# Substitutions in a minibinder against inositol-phosphate phosphatase

The target is inositol-phosphate phosphatase from a Betaproteobacteria bacterium.

Target sequence: MASITSRYIVAQKIARKAGELAHDFFIRRRSLAIEAKGAQNYVTQADRTVEQLIFDELRREFPSDALLGEESASSFTASEDRVWVIDPVDGTHNFLRGARYYCVSIAYVEKGRREIGVVFDPEHDELFHAR

Starting binder: MKTLAEAIKEAFKLMKSLLKLFKKRAEKNGDPDKKEYERFFEQQEQSFGKILNSKPFKKLEKKQ

This is the structural model for those sequences.
């Protein structure tokens, strides 16, 4: 079973990777001929794709850990001792407007203790983290 | 020892604290679009609220 330190290091790597993907969606938003209704679908797609990346990476690294996200909350089970909480892309209105304020948020909880928090800002290349 | 649900709420508090550092950096750097990062923090609060009001999370709260 992986340690808190190992989870902490991996969470930072995943947050950066997820942020780079979100940033790619952000850059490419202008190369598409997107109507207002299509723009919302694009943001939803970015959100889901980034969330799926985080889920896939966490499942690969920590197959016994439970995952809870905005889009996949139904996969959460109340009996799990180890839970990741994910918000893949915050700031969807800023994302659509081309404003540079959006982030990836990942937290880890174990047995009633909040153990890890990570927030990555891909536009400013800043990783905020604590344990 | 806190319940799992209480620990998840504490994790959101931690992430909000980390986002305050983000805001502090933007203000220190003379961010030209203060309204944009303020909207960002409002949206973050709404997003956390969606998870906390989801059926899976509410079921977890009742169980504990």
């Amino acid at each position: 079973m992986a340690s808190i330190t190992s989870r902490y290091i991996v969470a930072q790597k995943i947050a950066r990777k997820a942020g780079e993907l979100a940033h790619d969606f952000f850059i490419r938003r202008r190369s598409l001929a997107i109507e207002a209704k299509g723009a919302q679908n694009y943001v939803t797609q970015a959100d889901r794709t980034v969330e799926q990346l985080i889920f896939d990476e966490l499942r690969r690294e920590f197959p016994s850990d439970a995952l809870l996200g905005e889009e996949s909350a139904s996969s959460f089970t109340a009996s799990e001792d180890r839970v990741w909480v994910i918000d893949p892309v915050d700031g969807t209105h800023n994302f659509l407007r081309g404003a540079r304020y959006y982030c990836v948020s990942i937290a880890y909880v174990e047995k009633g203790r909040r153990e890890i928090g990570v927030v990555f800002d891909p536009e400013h290349d800043e990783l905020f983290h604590a344990r | 020892m806190k319940t799992l649900a209480e620990a998840i709420k504490e994790a959101f508090k931690l992430m909000k604290s980390l986002l305050k550092l983000f805001k502090k950096r933007a203000e220190k750097n003379g961010d030209p679009d203060k309204k944009e990062y303020e909207r960002f923090f409002e949206q973050q609060e709404q997003s956390f609220g969606k998870i906390l009001n989801s059926k899976p999370f509410k079921k977890l709260e009742k169980k504990q």

All structures and outcomes here are computed predictions, plausible but untested by experiment.

Round 1. The binder takes Lys50→Tyr and Pro56→Val. Lys50 forms a salt bridge with target Glu70, and Pro56 rests against target Ala73 and Phe76. Following these substitutions, the complex shows essentially unchanged predicted binding, so the starting design remains the incumbent. Tyr50 still lies against Glu70, while Val56 keeps the proline's partners and adds target Ser74. The salt bridge may be dispensable, or the two changes may offset each other.

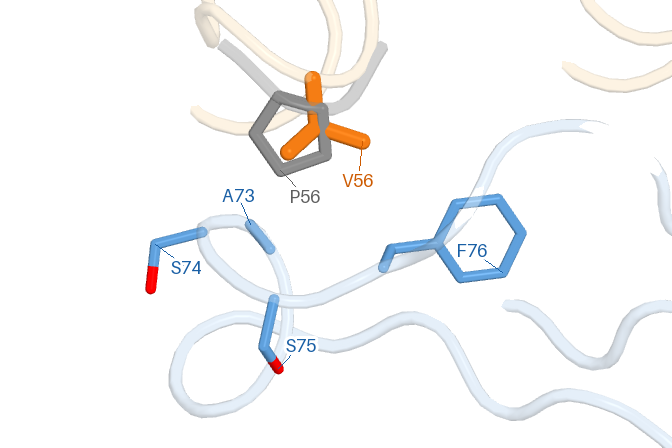
Pro56→Val beside target Ala73, Ser74 and Phe76, with the old side chain gray, the new one orange and target residues blue. These views use one predicted model apiece and draw its polar contacts as dashes; the text counts only contacts that most of the models share.

Round 2. Leu4→Gln replaces a first-helix leucine that touches target Val83 and Val109. If the binder takes this on, its predicted engagement is enhanced, and the variant becomes the incumbent. Gln4 hydrogen-bonds to the target backbone at Glu80, Asp81, Lys111 and Gly112. Its amide can both donate and accept, which probably suits these loops better than a hydrocarbon does. Binder Lys63 also gains a salt bridge with target Glu80.

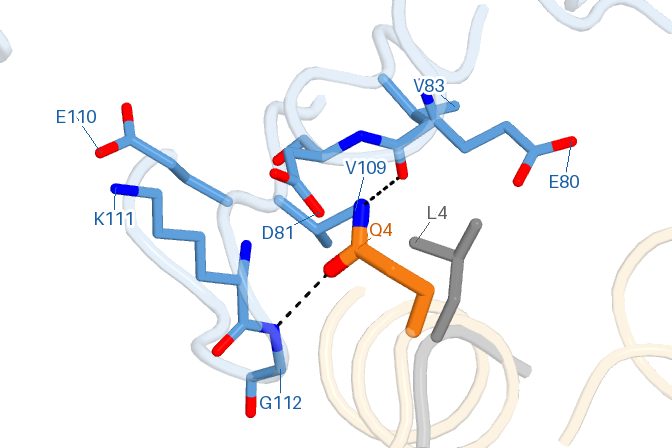
Leu4→Gln among target Glu80, Asp81, Val83, Val109, Lys111 and Gly112.

Round 3. Ile8→Leu is paired with Pro56→Val. Binder Ile8 sits on target Val85 and Val109, and Pro56 on target Leu68, Ala73 and Phe76. Relative to the incumbent, the pair seems to strongly disfavor complex formation and is dropped. No reliable binding arrangement emerges. Since Val56 was tolerated in round 1, suspicion falls on the altered branching at position 8, though that is not isolated.

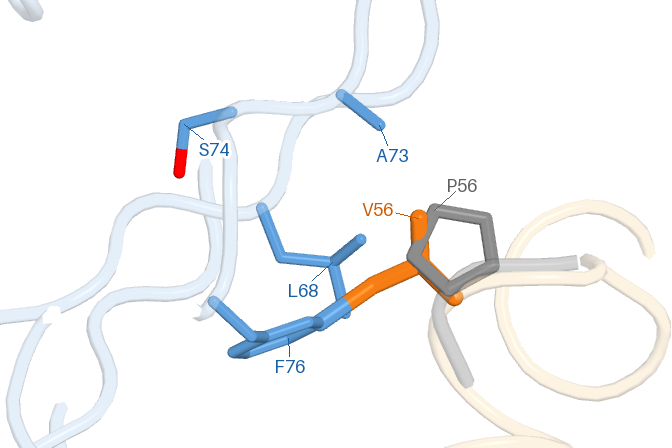
Pro56→Val with target Leu68, Ala73, Ser74 and Phe76.

Round 4. The substitutions are Leu18→Ile and Ile51→Ala. Binder Leu18 covers target Gly117, Val119, Phe128 and His129, while Ile51 meets target Leu68, Gly69 and Glu70. In predicted binding, this variant is severely impaired, and the incumbent stays. Ile18 retains only Val119 and Phe128, and Ala51 hardly reaches the target. Both helices lose nonpolar contact, and either loss could be responsible.

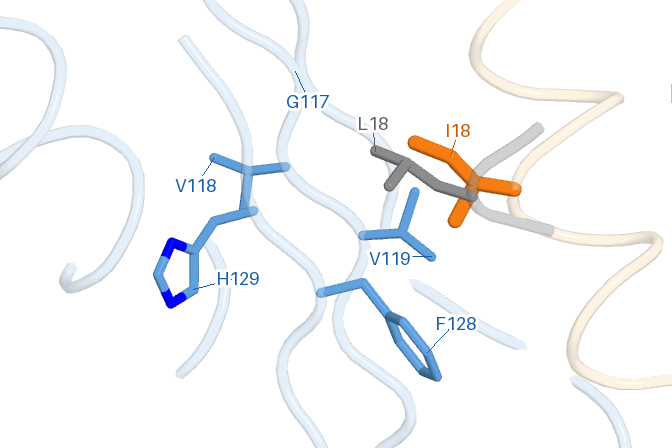
Leu18→Ile against target Gly117, Val119, Phe128 and His129.

Round 5. Leu14→Lys comes with Phe40→His. Binder Leu14 lies on target Arg114, Gly117 and Ala130, and Phe40 on target Tyr101, Tyr102 and Cys103. At first pass, the pair seems to hurt predicted binding badly, and it is not kept. Lys14 shifts toward target Glu115 and Ile116, while His40 leaves the aromatic patch to hydrogen-bond with target Asp90. That bond probably cannot repay the disruption of two hydrophobic sites.

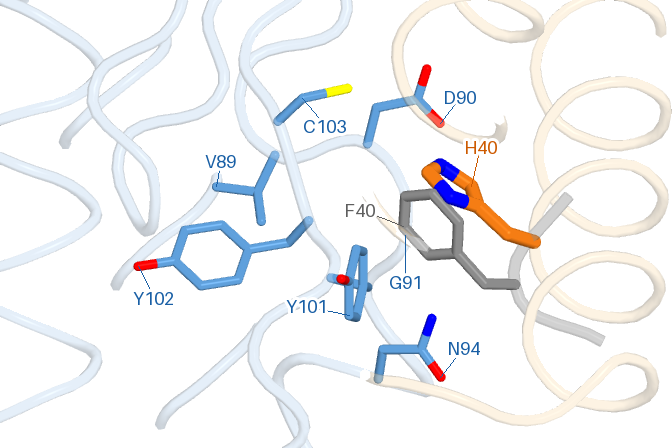
Phe40→His near target Asp90, Gly91, Tyr101, Tyr102 and Cys103.

Round 6. The binder receives Ala7→Phe and Leu18→Asp. Ala7 touches target Val109, Gly112 and Arg113, and Leu18 occupies the patch around target Val119 and Phe128. For this pair, the model expects binding to fall steeply, so the incumbent stands. The binder finds no dependable placement. A ring in alanine's space or a carboxylate on a nonpolar surface could each explain that.

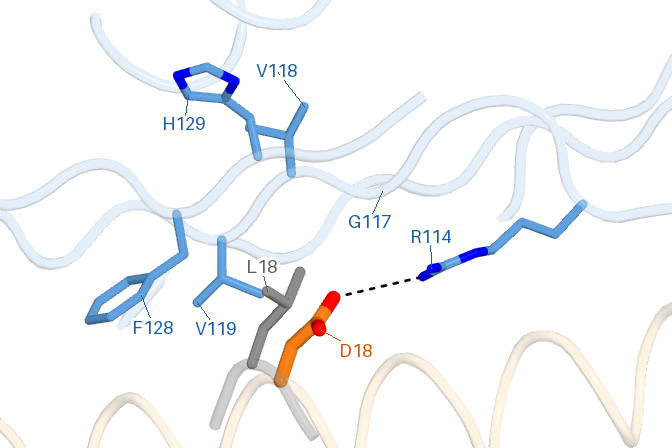
Leu18→Asp facing target Gly117, Val119, Phe128 and His129.

Round 7. Leu18→Ala alone shortens the binder side chain spanning target Gly117, Val119, Phe128 and His129. With this substitution, the complex shows impaired predicted binding, and leucine stays. Like isoleucine earlier, Ala18 reaches only Val119 and Phe128. Neighboring binder residues pick up contacts with target Val119 and Cys103, but these apparently cannot replace leucine's reach across the strands.

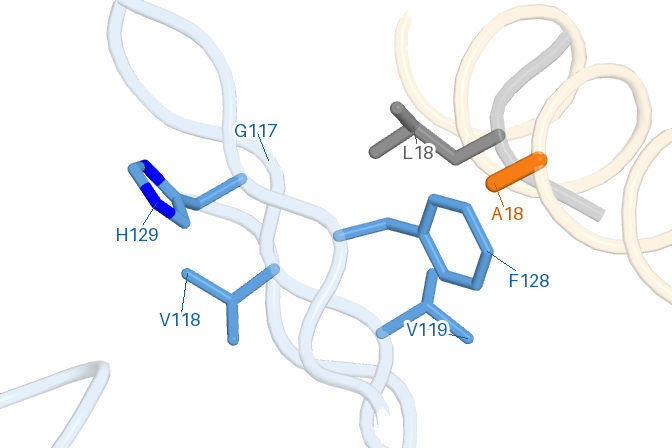
Leu18→Ala over target Gly117, Val119, Phe128 and His129.

Round 8. Ala7→Gly accompanies Met15→Leu. Binder Ala7 contacts target Val109, Gly112 and Arg113, and Met15 lies along target Ser105, Ile106 and Ala107. With both in place, the binder's engagement will likely be enhanced, and this becomes the incumbent. Gly7 only grazes the target, Leu15 keeps Ser105 and Ala107, and binder Gln4 adds packing on target Val83 and Val109 and a hydrogen bond to the Val109 backbone. The helix may seat more closely, although neither substitution can be credited alone.

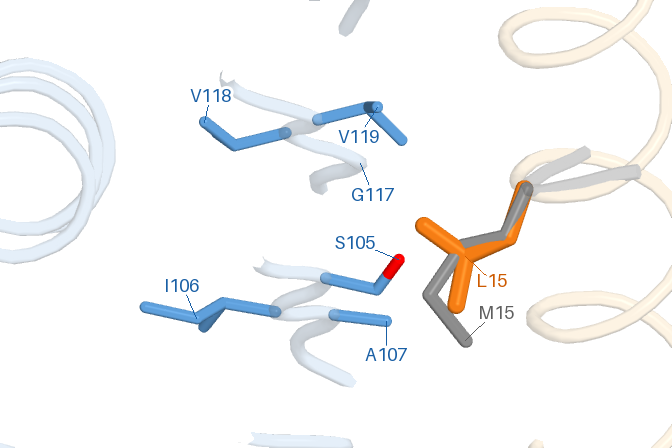
Met15→Leu beside target Ser105, Ile106 and Ala107.

Round 9. Next come Ser47→Arg and Leu60→His. Binder Ser47 hydrogen-bonds to target Glu70 and Asp87, and Leu60 leans on target Glu80. Compared with the incumbent, the pair is predicted to disfavor the complex heavily and is set aside. Arg47 forms salt bridges with target Glu70, Asp87 and Asp90, but His60 has no lasting partner and binder Gln4 loses its hold on target Val109. Matching charges may not compensate for a disturbed fit.

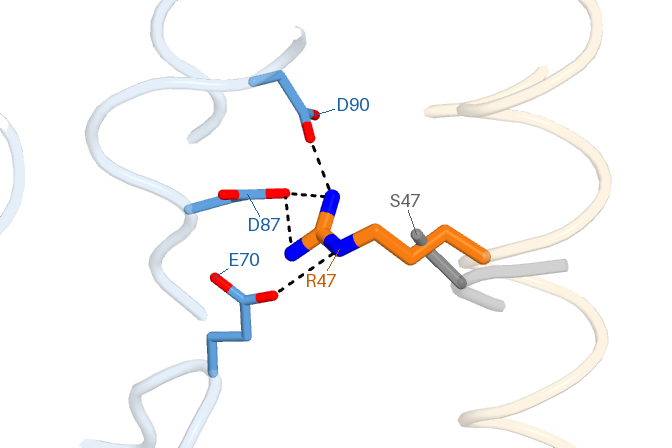
Ser47→Arg with target Glu70, Asp87 and Asp90, the old binder laid onto the new pose.

Round 10. Gln4→Phe replaces the binder amide that bonds to the target backbone at Glu80, Asp81, Val109, Lys111 and Gly112. As far as modelled binding goes, the variant is greatly impaired, so glutamine stays. Phe4 touches only target Val83, and binder Ile8 loses target Val85. The ring cannot make those hydrogen bonds, and its bulk may also displace the helix.

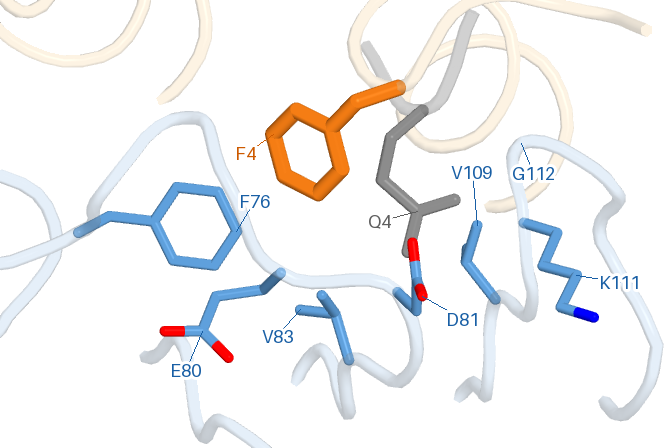
Gln4→Phe among target Glu80, Asp81, Val83, Val109, Lys111 and Gly112.

Round 11. Asn29→Leu and Pro32→Asp alter the end of the binder's first helix and the following loop. Asn29 has no consistent target partner, while Pro32 touches target Tyr101. On a quick look, the pair seems binding-neutral in the model, and the incumbent is retained. Leu29 brushes Tyr101, Asp32 makes no stable contact, and binder Arg25 gains target Asp121 and His124 while losing Phe128. Both substituted positions look peripheral.

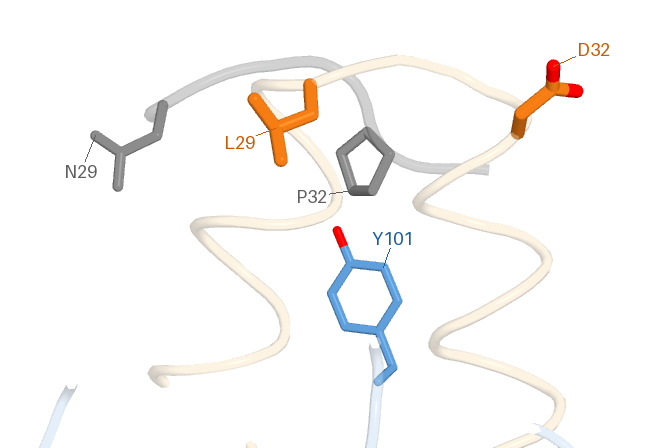
Asn29→Leu and Pro32→Asp near target Tyr101, the old binder laid onto the new pose.

Round 12. The binder takes Glu10→Asp and Tyr37→Arg, where Glu10 rests on target Arg114 and Tyr37 on target Tyr101. Here the model expects binding to hold, and neither is carried forward. Both replacements keep the same partners. Aspartate preserves the negative charge, and arginine's long, flat-ended side chain can plausibly lie against a ring much as tyrosine does.

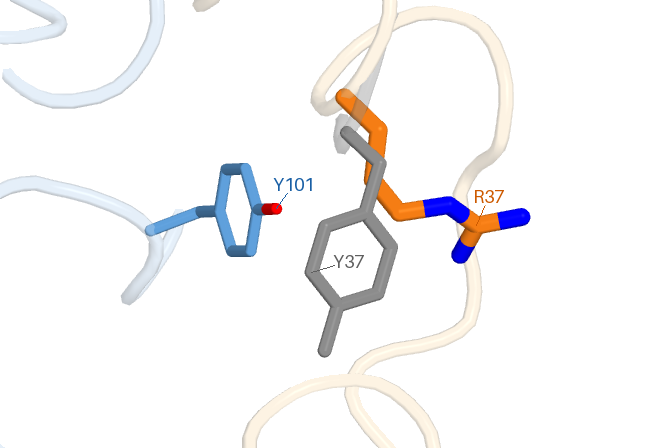
Tyr37→Arg against target Tyr101.

Round 13. Gln4→Lys changes the binder residue that links the target's Glu80–Asp81 and Lys111–Gly112 loops. After the substitution, the complex shows weaker predicted binding, and the incumbent stays. Lys4 forms a salt bridge with target Asp81 but gives up the backbone hydrogen bonds. Taken with leucine and phenylalanine, this suggests that the site rewards the amide's bonding geometry more than charge or hydrophobicity.

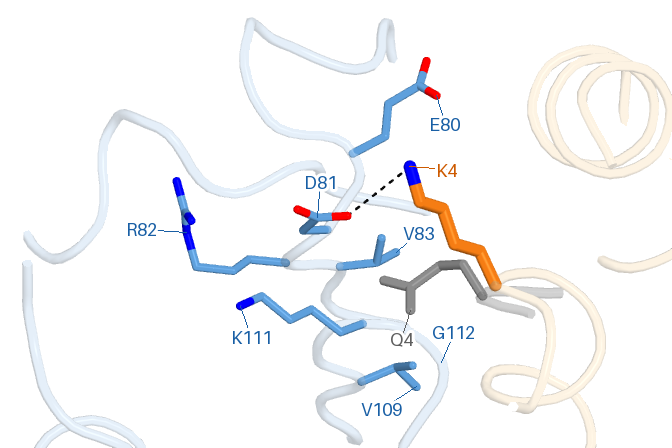
Gln4→Lys with target Glu80, Asp81, Val109, Lys111 and Gly112.

Round 14. Leu14→Ser is combined with Leu15→Arg. Binder Leu14 contacts target Arg114 and Gly117, and Leu15 contacts target Ser105 and Ala107. If the binder adopts both, its predicted engagement is sharply impaired, so both leucines stay. Ser14 scarcely meets Arg114, while Arg15 hydrogen-bonds to Ser105 and forms a salt bridge with target Asp87. As in round 5, polar partners seem a poor exchange for hydrophobic packing.

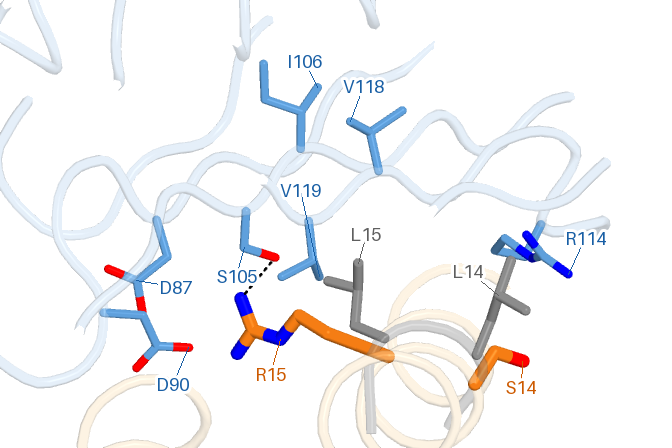
Leu15→Arg and Leu14→Ser near target Asp87, Ser105 and Arg114.

Round 15. Gly7→Arg adds a long side chain where the binder only skims target Val109, Gly112 and Arg114. Relative to the incumbent, it seems to disfavor complex formation and is discarded. Arg7 packs against target Val109 and Lys111, but binder Gln4 loses its packing on target Asp81 and its hold on Val109. Bulk here probably interferes with the glutamine, which would also fit the phenylalanine result in round 6.

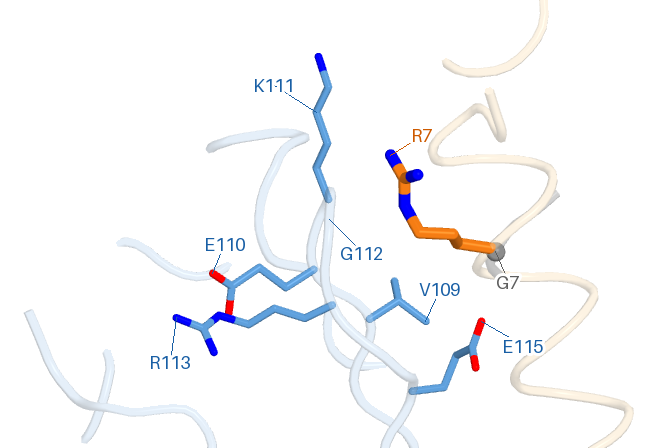
Gly7→Arg beside target Val109, Lys111 and Gly112.

Round 16. Glu10→Asp is paired with Ala26→Leu. Binder Glu10 touches target Arg114, and Ala26 touches target Tyr101. In predicted binding, the variant is improved, and it becomes the incumbent. Both partners are retained, and binder Asp31 gains a hydrogen bond to Tyr101, while Pro32 loses contact with it. Since Asp10 brought no evident gain in round 12, leucine's larger surface against the ring is the likelier cause, though it is never tested alone.

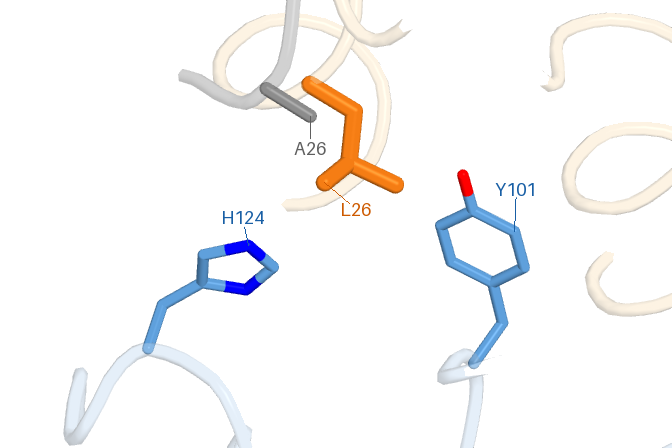
Ala26→Leu near target Tyr101 and His124.

The best design overall carries Leu4→Gln, Ala7→Gly, Glu10→Asp, Met15→Leu and Ala26→Leu. It is predicted to bind far better than the starting design, with a confidently modelled interface.

Final binder: MKTQAEGIKDAFKLLKSLLKLFKKRLEKNGDPDKKEYERFFEQQEQSFGKILNSKPFKKLEKKQ

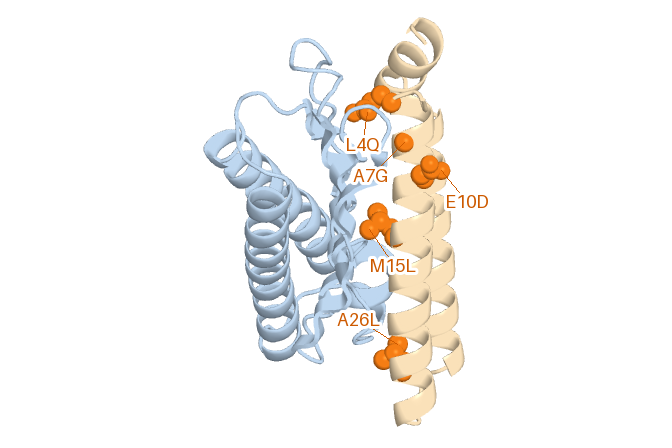
The final complex, with the target pale blue, the binder pale orange and side chains that differ from the start as orange spheres.

Against this target, the predictions favor a hydrophobic first-helix face laid across the target's strands, with glutamine at binder position 4 bonding to the backbone of the flanking loops and a very small residue at 7. Leucine at 18 is preferred over target Val119 and Phe128. Support for binder Ile8, Leu14, Leu15, Leu26, Phe40 and Ile51 comes from paired substitutions, but points to well-fitted nonpolar side chains, with Leu26 and Phe40 against target Tyr101. Serine at binder position 47 appears to suit target Glu70 and Asp87, while binder positions 10, 29, 32, 37, 50 and 56 seem more permissive. The predictions argue against bulk at 7, shortening Leu18, and trading hydrophobic packing or backbone hydrogen bonds for salt bridges.